The target is a nucleotidyltransferase family protein from Liquorilactobacillus.

Target sequence: MEYKTELIKIAAQETEIKEIFKILWSFNLNEAFLCAGSLRNLVWNHLANRQPNFLRNNLDLIYLNQNQSYEEFLTLQELIKLHYAKYLWNLENVYLNNLSSHQPYGKTITAALKTIPETCNAVGLNLTRQGRFQVIAPFGLADLFNFEIHPTPIFAQDPHKLAFYQQRVAWKEWTQDWKNLKVFNR

Starting minibinder: GPGLYKDIIDIPHRLPDGRDVDIVVFVRRDGRFMALVSTLRVEVLAILKRPRPTQRAAMEAVLAM

Predicted complex (target, then binder):
């Protein structure tokens, strides 16, 4: 119910969220989604009564533009970093990633989010020019709001990918930053 | 790395409709040129899809968009 409404309330409180999306609109990135660690940390900081910190970590943003060349993508990234160096912009165009990746994301933002190793990171948030928040969470928001790390189905179903997930969780050591975090090996 | 570009040049320009813009030229380390057009508030109006061999060619191409 309830978790989507809560996520929107958390996001609506943050002036940096509005600033970030206004910048994206000026670059014609109207359907870019804040995702993964950026969105996860927003929620976990709120739940832990900590201030959000968009300046210390990558700002993870994913979008789909089938008409963007790789050179156009690089030039856009350079311009945004030049003028808005405050944020650690990590932009990704699903279309261009699919052309160059061993493991393509699929043809939609939802499909791309499903390729993320953890369900709590498989979440995305957009703010439209009309001021409406849009949420994509292919596996729901419960794991995120309950401080749980679970593998996504892609990573749970394949023994090699499950081993990768397990190594990644051990290496990331998220429990150092989040005392209430519950990590599931499968 | 140290970046794809060795220089970025802002060139003031007035569009035929009277708007003041910047032509932003990206000088690549490989000797080619990318360009975009933005408003003075950094609203991107056009970006080239591929680099050009000279600054003049990049500017002409982006303005033609």
């Amino acid at each position: 119910m309830e978790y989507k409404t809560e996520l929107i309330k958390i996001a609506a409180q943050e002036t940096e969220i509005k600033e970030i999306f206004k910048i994206l609109w000026s670059f014609n990135l109207n359907e870019a989604f804040l995702c993964a660690g950026s969105l996860r940390n927003l929620v976990w900081n709120h739940l832990a009564n900590r201030q959000p910190n968009f300046l210390r970590n990558n700002l993870d943003l994913i979008y789909l533009n089938q008409n963007q060349s790789y050179e156009e993508f690089l030039t856009l990234q350079e311009l945004i970093k030049l003028h808005y160096a405050k944020y650690l912009w990590n932009l990704e165009n699903v279309y261009l990633n699919n052309l160059s990746s061993h493991q393509p994301y699929g043809k939609t933002i939802t499909a791309a989010l499903k390729t993320i190793p953890e369900t709590c990171n498989a979440v995305g948030l957009n703010l439209t020019r009309q001021g409406r928040f849009q949420v994509i969470a292919p596996f729901g928001l419960a794991d995120l709001f309950n401080f749980e790390i679970h593998p996504t189905p892609i990573f749970a179903q394949d023994p090699h990918k499950l081993a990768f997930y397990q190594q990644r969780v051990a290496w990331k050591e998220w429990t150092q930053d989040w005392k209430n975090l519950k990590v599931f090996n499968r | 790395g140290p970046g794809l570009y060795k220089d970025i040049i802002d060139i003031p320009h007035r569009l035929p409709d009277g708007r003041d813009v910047d032509i932003v030229v990206f000088v690549r380390r490989d000797g080619r040129f990318m360009a975009l057009v933005s408003t003075l508030r950094v609203e991107v109006l056009a970006i080239l899809k591929r680099p050009r061999p000279t600054q003049r060619a990049a500017m002409e191409a982006v303005l033609a968009m």

Every structure and binding effect described here is a computational prediction, not a measurement.

## Trial 1: Y5F

Y5F ranks higher than the starting design and becomes the template, the design that further mutations build on. In a binder loop, Tyr5 hydrogen-bonds to the target's Thr75 and rests against Glu78. Phenylalanine gives up that bond but lies across the target's Leu74, Thr75 and Glu78, while binder Met34 also gains contact with Thr75. This stretch of target helix seems to reward nonpolar packing more than a hydroxyl.

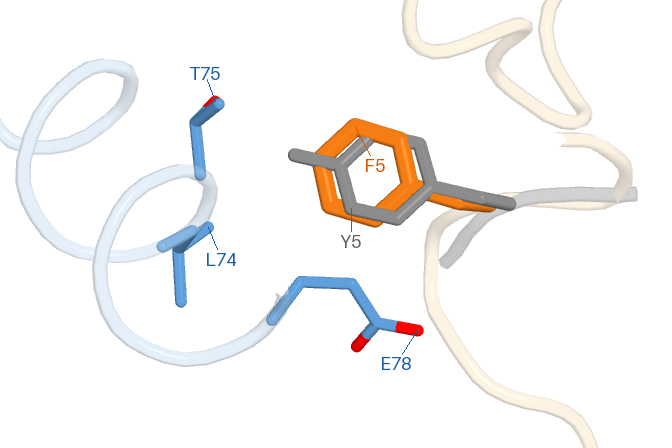
Y5F, with the old side chain in gray, the new one in orange, and target residues Leu74, Thr75 and Glu78 in blue. Throughout, dashed lines are the polar contacts of just the one model drawn; the text follows the consensus of the predictions, so the two can differ.

## Trial 2: R28S

With R28S, predicted affinity is far lower, so the template stays. Arg28, on the binder's second strand, only grazes the target's Glu71, yet the serine variant has no reliable placement on the target. So slight a contact hardly explains the drop, though arginine's charge may help near this acidic surface.

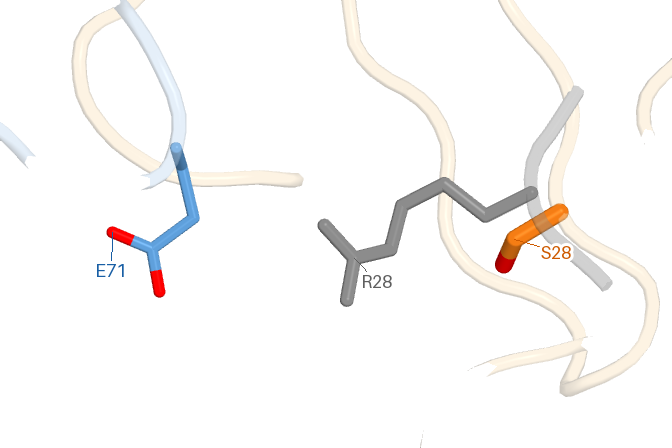
R28S laid onto the template's pose, beside target Glu71.

## Trial 3: D10E

D10E ranks higher and is carried forward. Asp10, on the binder's first strand, has no lasting contact with the target, whereas glutamate hydrogen-bonds to the target's His83. The charge is the same, so the extra methylene probably supplies the reach. Binder Arg28 also forms a salt bridge with target Glu71 in this model.

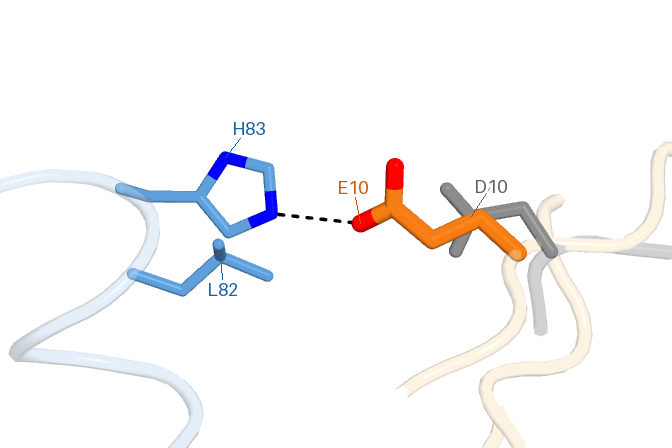
D10E with target residues Leu82 and His83.

## Trial 4: L4I/S38M

Predicted affinity is higher for L4I/S38M, and both mutations join the template. Binder loop residue 4 touches the target's Leu74 as either leucine or isoleucine. On the third strand, methionine reaches the target's Leu79 and His83, where Ser38 had no consistent partner. Binder Val42 loses contact with target Leu79 and gains a backbone hydrogen bond to Ser26. Methionine's added packing is a plausible cause, but neither mutation is tested alone.

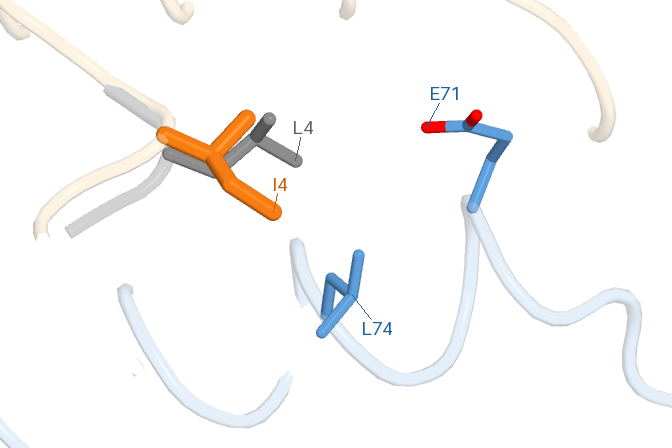
L4I with target residues Glu71 and Leu74.

## Trial 5: V44Q/K49N

V44Q/K49N ranks far lower and is dropped. In the template, loop residue Val44 sits against the target's Phe27, and its backbone hydrogen-bonds to Ser26 and Asn28. Binder Lys49, also in a loop, forms a salt bridge with target Glu72 and hydrogen bonds with Asn67 and Ser69. The variant finds no convincing binding position. Putting a polar group beside an aromatic ring, removing the positive charge, or both could be responsible.

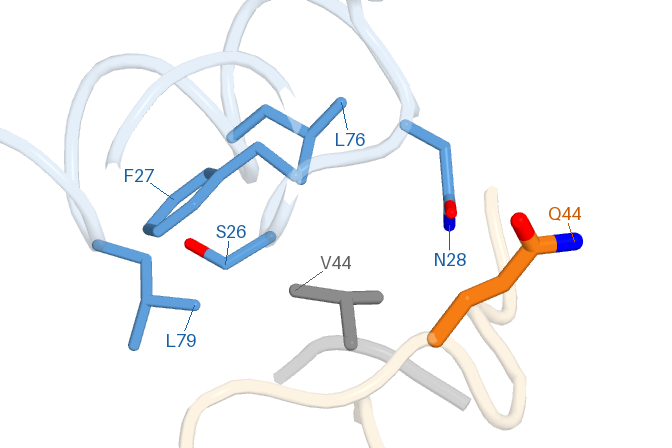
V44Q laid onto the template's pose, with target Ser26, Phe27, Asn28, Leu76 and Leu79.

## Trial 6: E10R

E10R leaves predicted affinity about the same, and the template keeps Glu10. Arginine loses the hydrogen bond to the target's His83 and finds no stable replacement. Since even a charge reversal is tolerated, that bond appears dispensable here and may not be the whole explanation for the gain from D10E.

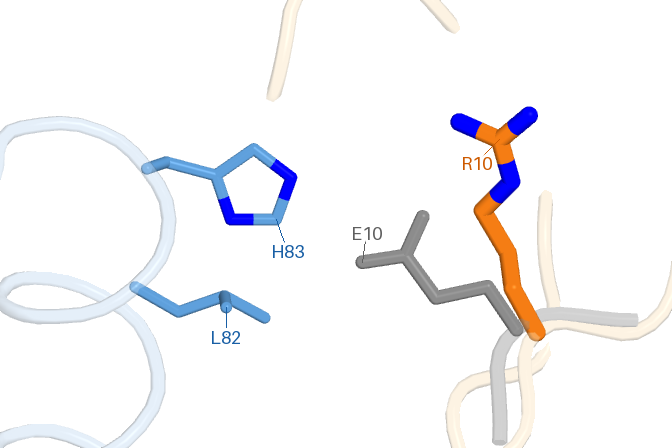
E10R with target residues Leu82 and His83.

## Trial 7: F5L/V44A

For F5L/V44A, predicted affinity is far lower, and neither mutation is kept. Both shrink a hydrophobic binder side chain: Phe5 spans the target's Leu74, Thr75 and Glu78, and Val44 meets its Phe27. Lost packing is a reasonable guess, but the variant's placement is too uncertain to show it.

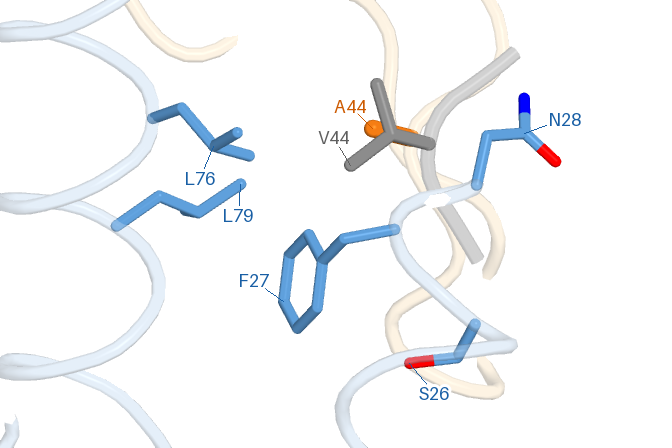
V44A with target Ser26, Phe27, Asn28, Leu76 and Leu79.

## Trial 8: L36F/K49R

L36F/K49R ranks far lower, leaving the template unchanged. Leu36, on the binder's third strand, normally rests on the target's Leu79, while binder Lys49 pairs with target Glu72. The mutations preserve hydrophobicity and charge respectively, yet no dependable complex emerges. One or both of the larger side chains may fit poorly.

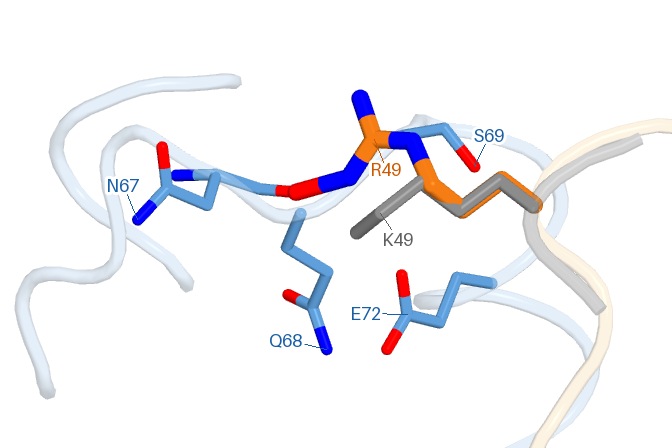
K49R with target Asn67, Gln68, Ser69 and Glu72.

## Trial 9: I8V/I47V

I8V/I47V ranks higher and becomes the template. Each side chain loses one carbon but keeps the beta-branched shape that suits a strand. On the binder's first strand, Val8 holds on to target Leu82 and lets go of Glu78. On the fourth, Val47 stays against target Glu72 and trades Thr75 for Leu76. The smaller residues may settle better against the helix's leucines, although their separate contributions are unknown.

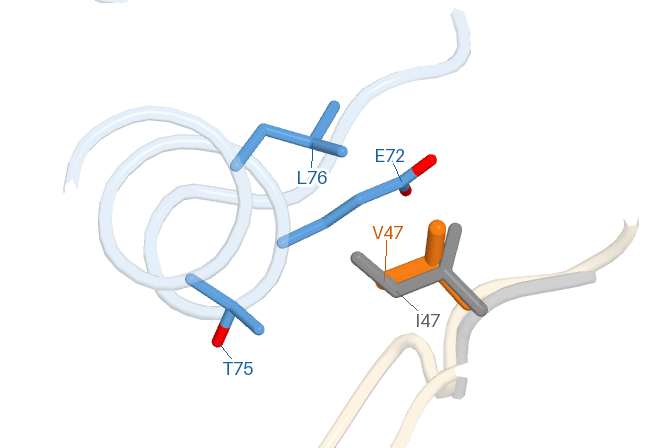
I47V with target residues Glu72, Thr75 and Leu76.

## Trial 10: V44I

The ranking is essentially unchanged by V44I, so Val44 stays. Isoleucine makes the same backbone hydrogen bonds to the target's Ser26 and Asn28, and the same contacts with its Phe27 and Leu76. There appears to be room for another carbon, but no reward for it.

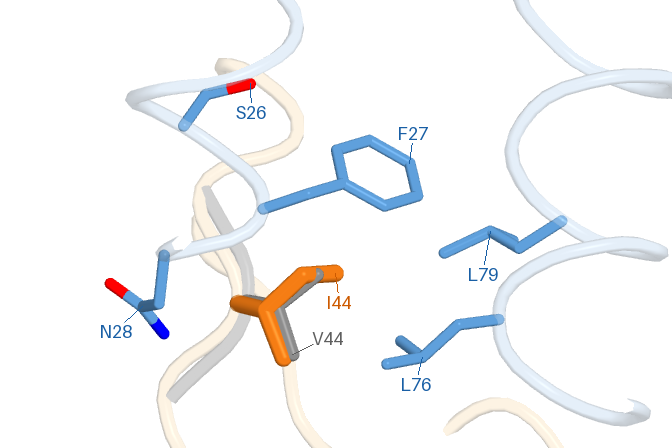
V44I with target Ser26, Phe27, Asn28, Leu76 and Leu79.

## Trial 11: F5H/M34Y

F5H/M34Y has far lower predicted affinity and is discarded. In the template, Phe5 and third-strand Met34 both lean on the target's Thr75, with Met34 also touching target Glu71. The variant cannot be placed with confidence. Histidine may be too polar to stand in for the phenyl ring, or tyrosine too bulky to replace flexible methionine.

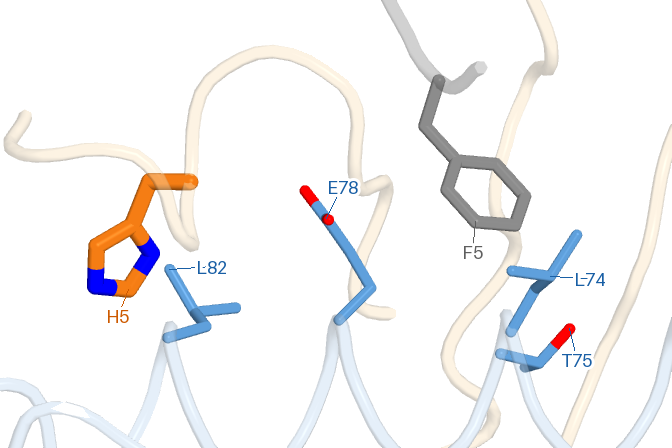
F5H laid onto the template's pose, with target Leu74, Thr75, Glu78 and Leu82.

## Trial 12: E10Q/L48I

E10Q/L48I ranks about level with the template and is not adopted. Glutamine only brushes the target's His83, where glutamate made a hydrogen bond. Binder loop residue 48 skims target Glu72 both before and after. Both positions look peripheral, in keeping with the result for E10R.

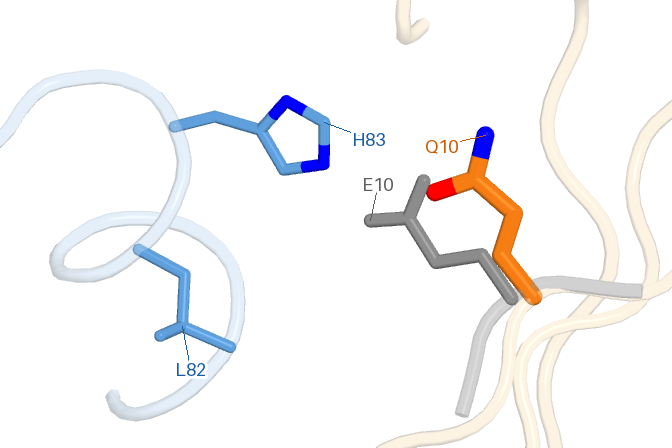
E10Q with target residues Leu82 and His83.

## Trial 13: V8L/V47L

Predicted affinity is far lower with V8L/V47L, and both valines remain. Binder Leu8 still touches the target's Leu82, and Leu47 adds target Thr75 to its contacts with Glu72 and Leu76. Binder Val44, however, loses touch with target Leu76. These modest shifts do not readily explain so large a drop. Both strand positions tolerate isoleucine and valine, so the loss of beta-branching at one or both may matter.

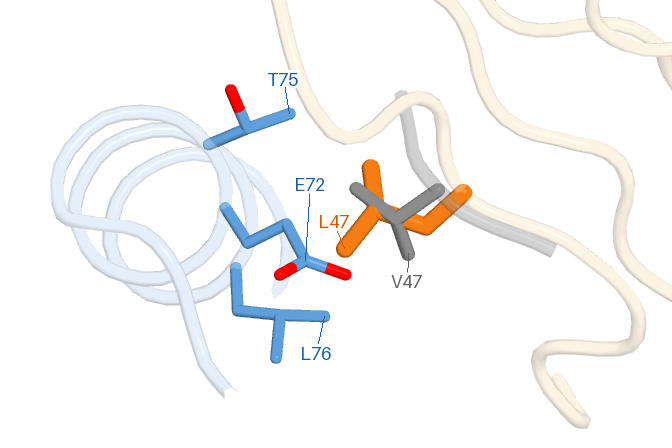
V47L with target residues Glu72, Thr75 and Leu76.

## Trial 14: R28E

R28E ranks far lower and is set aside. In this template, Arg28 makes only glancing contact with the target's Glu71, but the glutamate variant has no well-defined binding position. Repulsion could contribute. Neutral serine also ranks far lower, though, which suggests that losing arginine is itself costly.

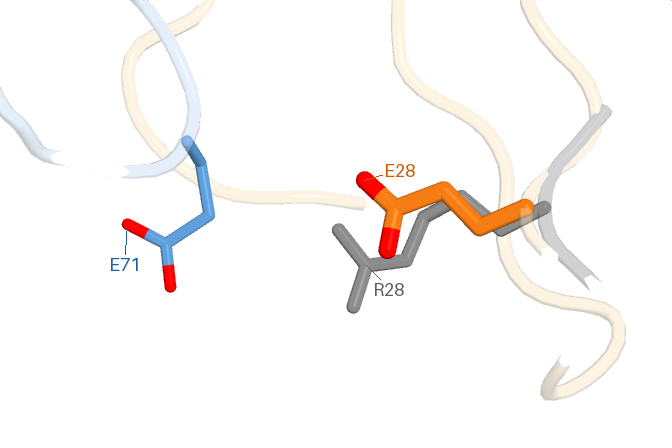
R28E laid onto the template's pose, beside target Glu71.

## Trial 15: F5L/R28E

F5L/R28E gives far lower predicted affinity, so the template stands. The binder now docks differently: Leu5 meets the target's Pro117 and Arg168 instead of Leu74, Thr75 and Glu78, and binder Glu28 grazes target Trp171. This probably reflects the loss of the original fit more than a useful new site. R28E alone already ranks far lower, so the effect of F5L is unclear.

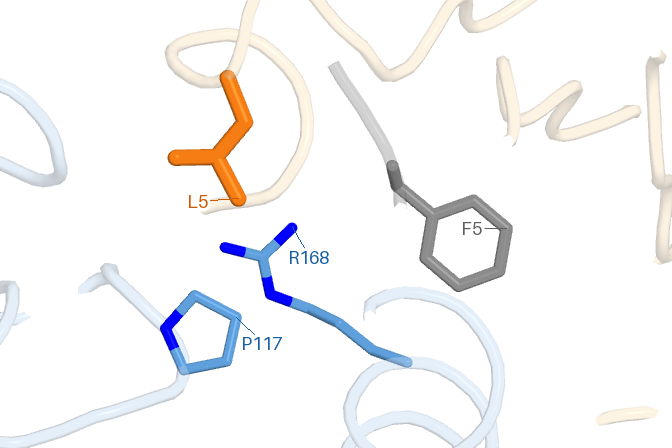
F5L with the old binder laid onto the new pose, beside target Pro117 and Arg168.

## What the target wants

The best design comes from trial 9. It carries L4I/Y5F/I8V/D10E/S38M/I47V, ranks far higher than the start, and has a confidently predicted interface.

Final sequence: GPGIFKDVIEIPHRLPDGRDVDIVVFVRRDGRFMALVMTLRVEVLAVLKRPRPTQRAAMEAVLAM

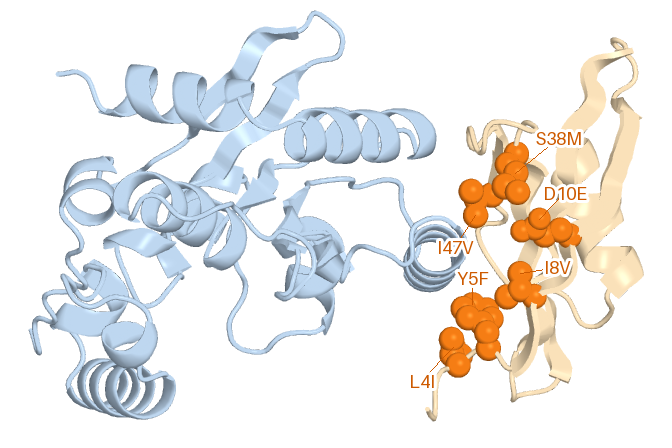
The final complex, with the target in pale blue, the binder in pale orange, and side chains that differ from the start as orange spheres.

The predictions favor a mostly hydrophobic face laid along the target's helix from Glu71 to His83. The binder supplies it through Ile4, Phe5, Val8, Phe26, Met34, Leu36, Met38, Val47 and Pro51. Phenylalanine is preferred to tyrosine at position 5. Valines at 8 and 47 are the best pairing tried, and methionine at 38 reaches target Leu79.

Binder loops secure the edges. Val42 and Val44 sit against the target's Phe27 and hydrogen-bond through their backbones, with isoleucine about as good at 44. Lys49 pairs with target Glu72, and arginine is strongly favored at 28 despite its light contact. Position 10 is more forgiving, though glutamate ranks above aspartate.

The predictions argue against serine or glutamate at 28, and against leucines at both 8 and 47. They also suggest caution with smaller or more polar residues at 5 and 44, aromatics at 34 and 36, and replacements for Lys49, although those warnings rest on paired mutations.